How can a binder grip a surface that is both oily and charged? This site, on a tail fiber assembly protein from Gammaproteobacteria, is mostly helical and sets methionines and isoleucines among arginines and aspartates. A partner must cover the nonpolar patches without leaving buried charges unpaired.

Target: MTILIVTEHGLVEEAWLEIRERRDVLIAKTDWIMMPDAPLNDEAKESYRIYRQALRDIPQKFSKVDDVVWPTEPGR

Starting nanobody: QVQLVESGGGLVQAGGSLRLSCAASGFTFSEAMLWWYRQAPGKEREWVAAIGSVLGITWYADSVKGRFTISRDNAKNTVYLQMNSLKPEDTAVYYCNVKDDTGPSGWKSYWGQGTQVTVSA

Every structure and verdict here comes from computation, with no affinity measured. Numbering runs sequentially along each chain, without an antibody scheme. Each candidate mutates the incumbent, the best nanobody so far.

What happens with D101N and T102S in CDR3?

Prediction: The candidate binds more weakly. Binder D101 forms salt bridges with target R52 and R56, and T102 rests against R56. Asparagine lacks the charge and serine lacks a methyl group, so either could matter, but no reliable pose emerges to check.

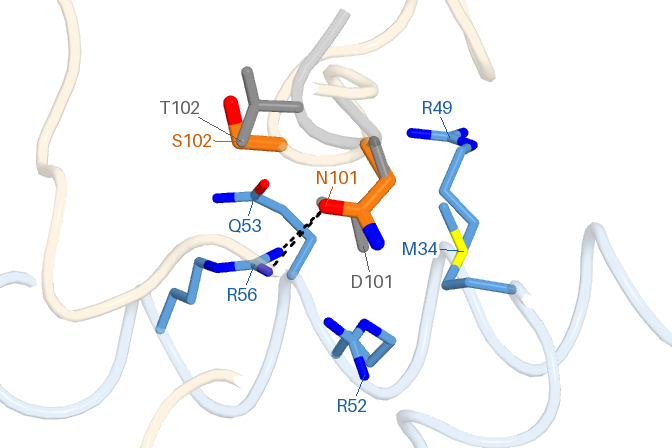
D101N and T102S by target R49, R52 and R56, with old side chains gray, new ones orange and target residues blue. Throughout, dashed lines are the polar contacts of just the one model drawn; the text follows the consensus of the predictions, so the two can differ.

How do V54F and W59Q fare in CDR2?

Prediction: They come out behind, with an uncertain pose. Binder V54 lies against target D24 and A28, and W59 against D31 and M35. Phenylalanine may crowd the helix, while glutamine offers the methionine less nonpolar cover.

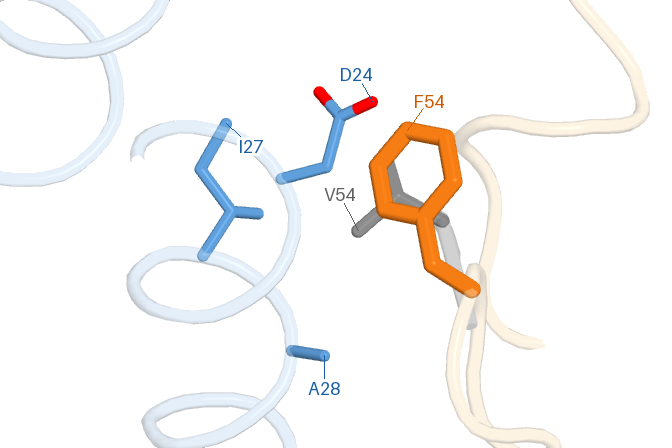
V54F beside target D24, I27 and A28.

What about D101S with S105N, both in CDR3?

Prediction: Binding weakens, and the model cannot place the nanobody confidently. Binder S105 has no steady contact to lose, so suspicion falls on removing the charge that pairs with target R52 and R56.

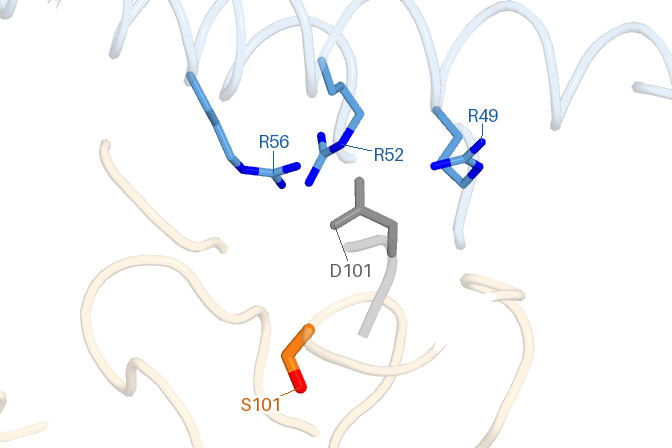
D101S near target R49, R52 and R56.

What do S53A and L55W do in CDR2?

Prediction: Binding is about unchanged, so the incumbent stays. Alanine gives up the serine's hydrogen bonds to target D31, while tryptophan extends the contact with A28 to V25 and K29. Elsewhere, binder S30 and E31 gain hydrogen bonds to target E8 and H9, and contacts with target P36 and K45 are lost. Gains and losses may cancel.

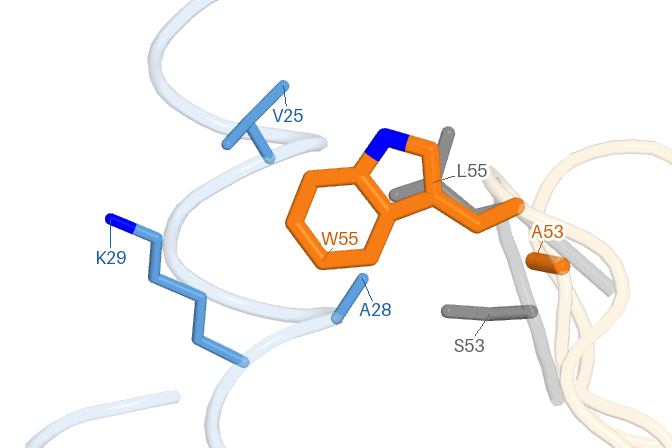
L55W and S53A, with target V25, A28 and K29.

How does CDR3 respond to G103Q and W107F?

Prediction: The candidate binds more tightly and becomes the incumbent. Binder position 103 keeps its backbone hydrogen bond to target R49, and phenylalanine meets the same I33, M34, K45 and R49 as tryptophan did. These unchanged contacts do not explain the gain.

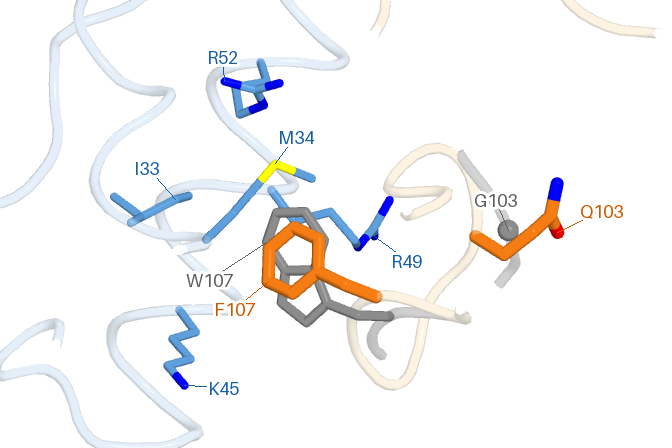
W107F and G103Q among target I33, M34, K45 and R49.

Where do L55P in CDR2 and D101G in CDR3 lead?

Prediction: This pair falls far behind and yields no dependable pose. Glycine cannot bridge to target R52 and R56, and proline may distort the loop where leucine met target A28.

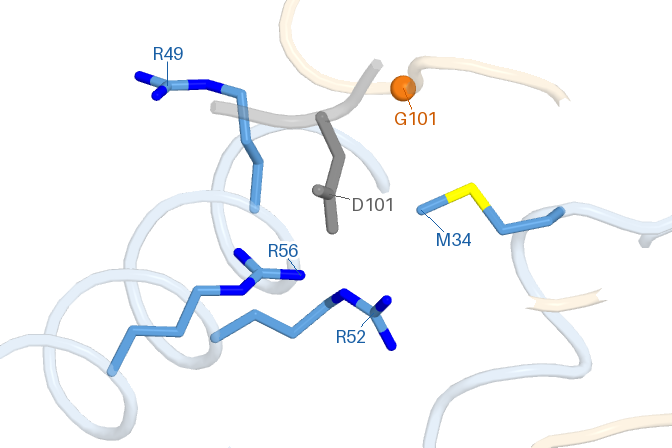
D101G near target M34, R49, R52 and R56.

What follows from W35F in CDR1 with D101E in CDR3?

Prediction: Binding is much tighter, and both mutations are carried forward. Glutamate, one carbon longer, keeps both salt bridges and adds contact with target M34 and a backbone hydrogen bond to R49. Binder F35 retains target M34 but releases M35 and P36. Binder E31 now touches target R56 and V54 gains I27, while S53 loses its hydrogen bonds to D31. The interface may settle into a better fit, though neither mutation can be credited alone.

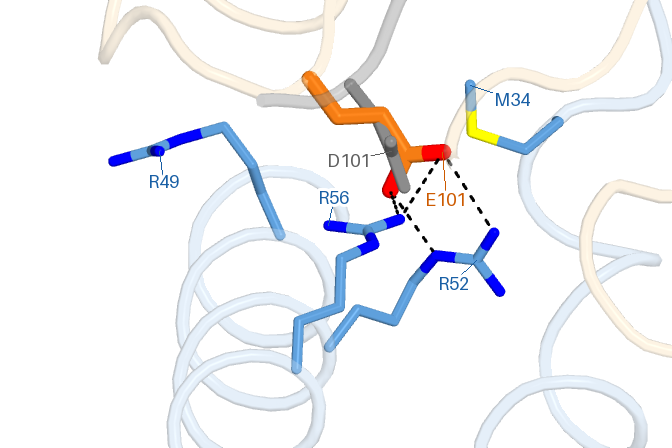
D101E with target M34, R49, R52 and R56.

What if M33D in CDR1 accompanies E101Y?

Prediction: The candidate binds far more weakly, with no trustworthy pose. Binder M33 sits against target D31 and M34, where an aspartate would probably face a like charge and an oily neighbor. Tyrosine also forfeits the salt bridges to target R52 and R56.

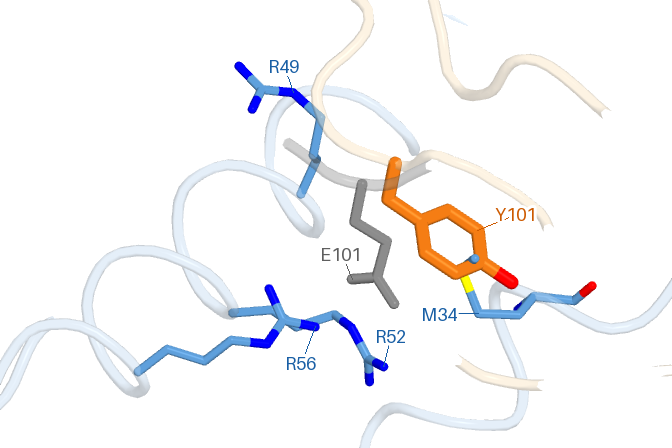
E101Y near target M34, R49, R52 and R56.

How do A50V in CDR2 and F107R in CDR3 compare?

Prediction: They trail by a wide margin, and the pose is unresolved. Valine may be too bulky where alanine meets target M35. Arginine replaces a ring lying against target I33, M34, K45 and R49, and could be repelled by the last two.

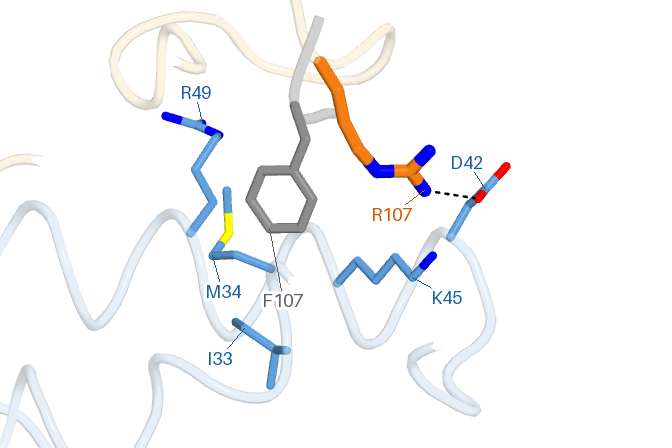
F107R among target I33, M34, K45 and R49.

What is the effect of K99F and F107N in CDR3?

Prediction: Weaker binding results. Binder F99 touches target M34 as lysine did, but N107 loses I33 and M34 and only grazes K45, E46 and R49. That lost nonpolar cover plausibly outweighs a new salt bridge between binder E31 and target R56.

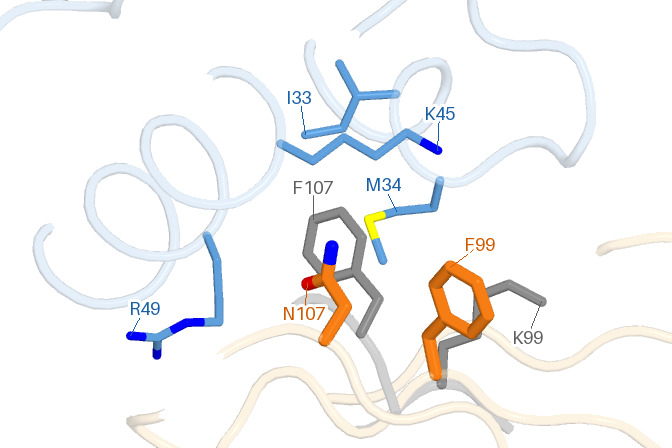
F107N and K99F by target I33, M34, K45 and R49.

What becomes of G52V in CDR2 with P104A in CDR3?

Prediction: The candidate lands well behind, without a convincing pose. Binder G52 just brushes target D31 and may leave no room for a side chain. Proline rests on target R49 and may stiffen CDR3 in a way alanine cannot.

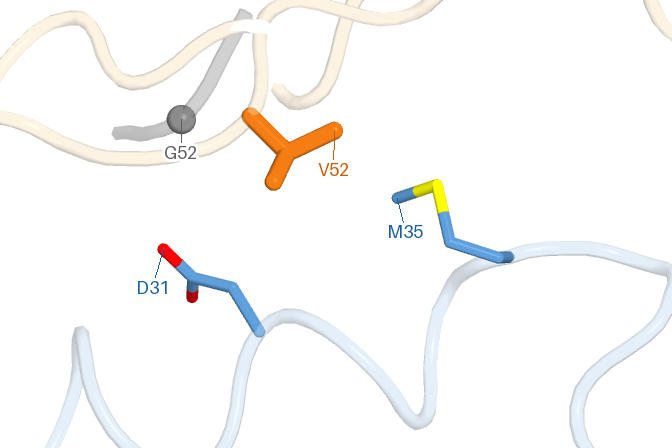
G52V beside target D31 and M35.

What do E31W in CDR1 and K99V in CDR3 bring?

Prediction: They come out ahead and join the incumbent. Each keeps its partner, target R56 for W31 and target M34 for V99, while binder E101 now also packs against R49, R52 and R56. An aromatic face can stack on arginine, and valine avoids holding a charge beside methionine, so either may help.

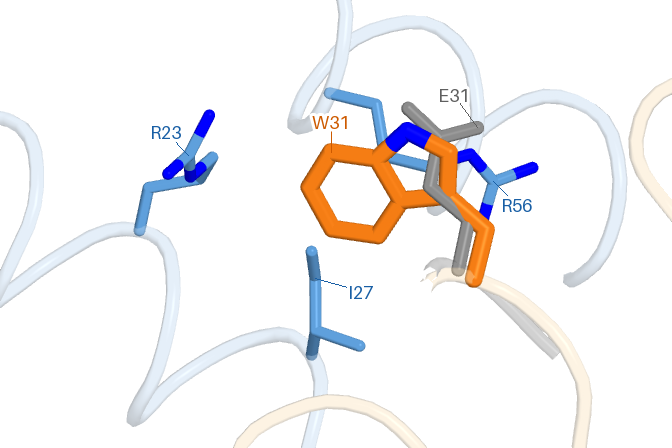
E31W with target R23, I27 and R56.

How does F35W in CDR1 combine with F107L?

Prediction: Binding is much weaker. Both positions keep their partners, target M34 for W35 and M34, K45 and R49 for L107. Binder S53 regains its hydrogen bonds to target D31, but V54 leaves A28 and E101 loses packing on R49 and R52. The altered bulk may shift how the nanobody sits.

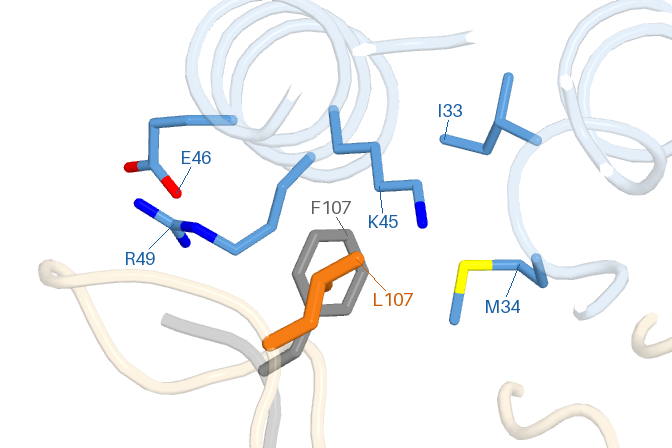
F107L among target I33, M34, K45 and R49.

What results from M33W in CDR1 and V54D in CDR2?

Prediction: The candidate drops far behind. Binder D54 gains a salt bridge to target R56 but sits near the like charge of D24 and loses A28. W33 keeps target D31 and M34, yet binder F35, A50 and L55 lose M34, M35 and V25 respectively. Repulsion, crowding or both could be responsible.

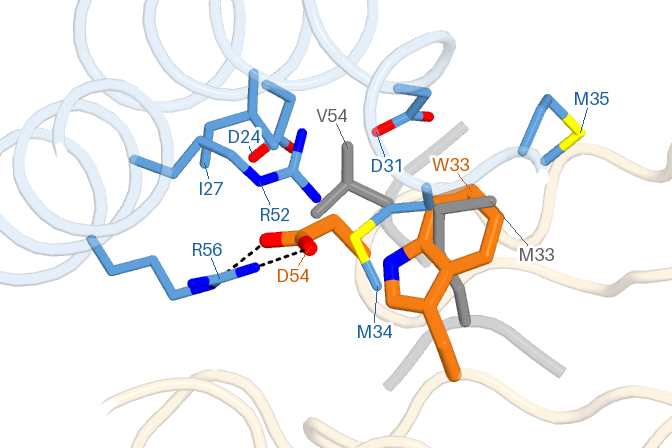
V54D and M33W with target D24, I27, D31, M34 and R56.

And G52F in CDR2 with E101S?

Prediction: These bind far more weakly, and no firm pose is found. Serine cannot replace glutamate's salt bridges to target R52 and R56, and phenylalanine may not fit where glycine approaches target D31.

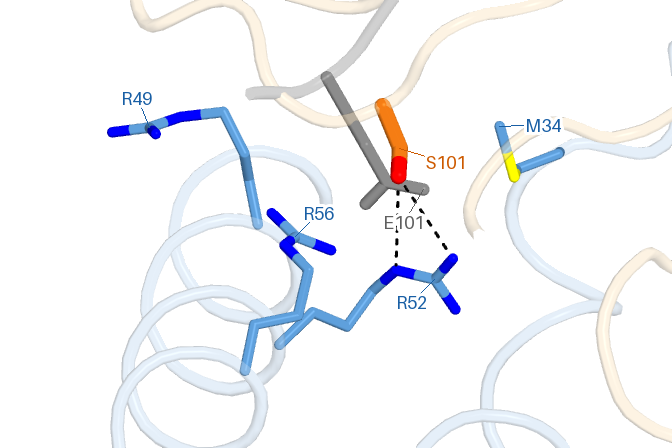
E101S near target M34, R49, R52 and R56.

What happens when F35W is paired with E101D?

Prediction: Restoring these two starting residues puts the candidate far behind. Aspartate still bridges to target R52 and R56, and W35 adds target M35. However, binder E101's backbone hydrogen bond to R49 gives way to one from D101 to R56, P104 loses its own bond to R49, and W59 leaves target D31. Salt bridges alone evidently do not secure the best modelled fit.

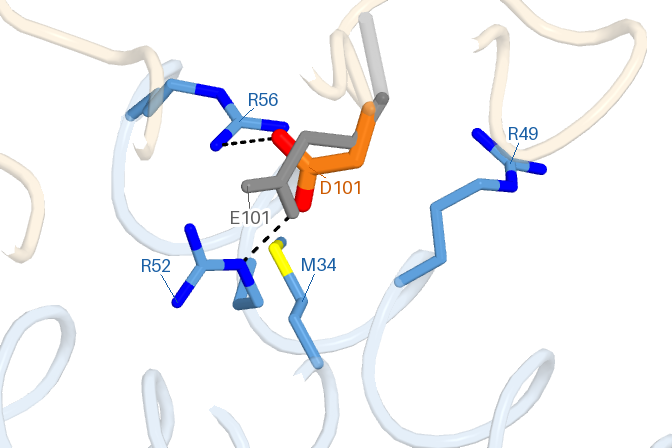
E101D with target M34, R49, R52 and R56.

The best design overall carries E31W, W35F, K99V, D101E, G103Q and W107F. It is predicted to bind much more tightly than the start, with a confidently modelled interface.

Final nanobody: QVQLVESGGGLVQAGGSLRLSCAASGFTFSWAMLFWYRQAPGKEREWVAAIGSVLGITWYADSVKGRFTISRDNAKNTVYLQMNSLKPEDTAVYYCNVVDETQPSGFKSYWGQGTQVTVSA

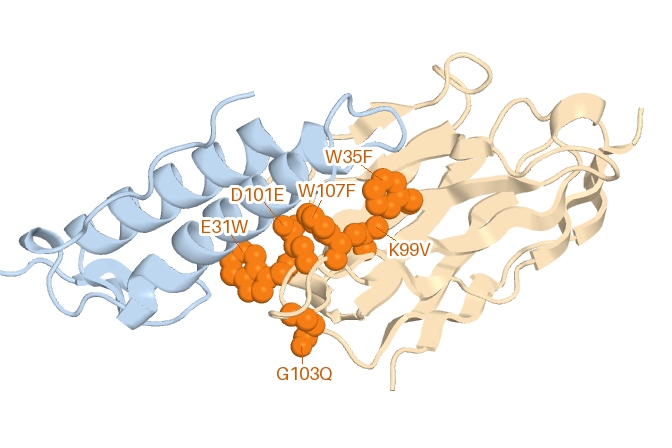
The final complex, with the target pale blue, the binder pale orange and the changed side chains as orange spheres.

So what does this target want? Because mutations came in pairs, preferences at single positions are inferences. The predictions most consistently favor a negative charge at binder position 101, facing target R52 and R56: every candidate without it loses a reliable pose. Glutamate there does best, in partnership with F35. Nearby, the best design offers CDR3 backbone hydrogen bonds to target R49 and lays W31 against R56.

Around target M34, the predictions favor nonpolar side chains of moderate size: binder M33, F35 and V99, plus an aromatic ring at 107 that also covers target K45 and R49. Binder W47, A50 and W59 cover target M35, while V54 and L55 lie along the helix from target D24 to A28.

They disfavor candidates that add acids near target D24 or D31, replace the ring at binder 107 with a polar, charged or aliphatic side chain, or enlarge binder G52. Extra polar contacts, such as those from binder S53 to target D31, do not by themselves improve predicted binding.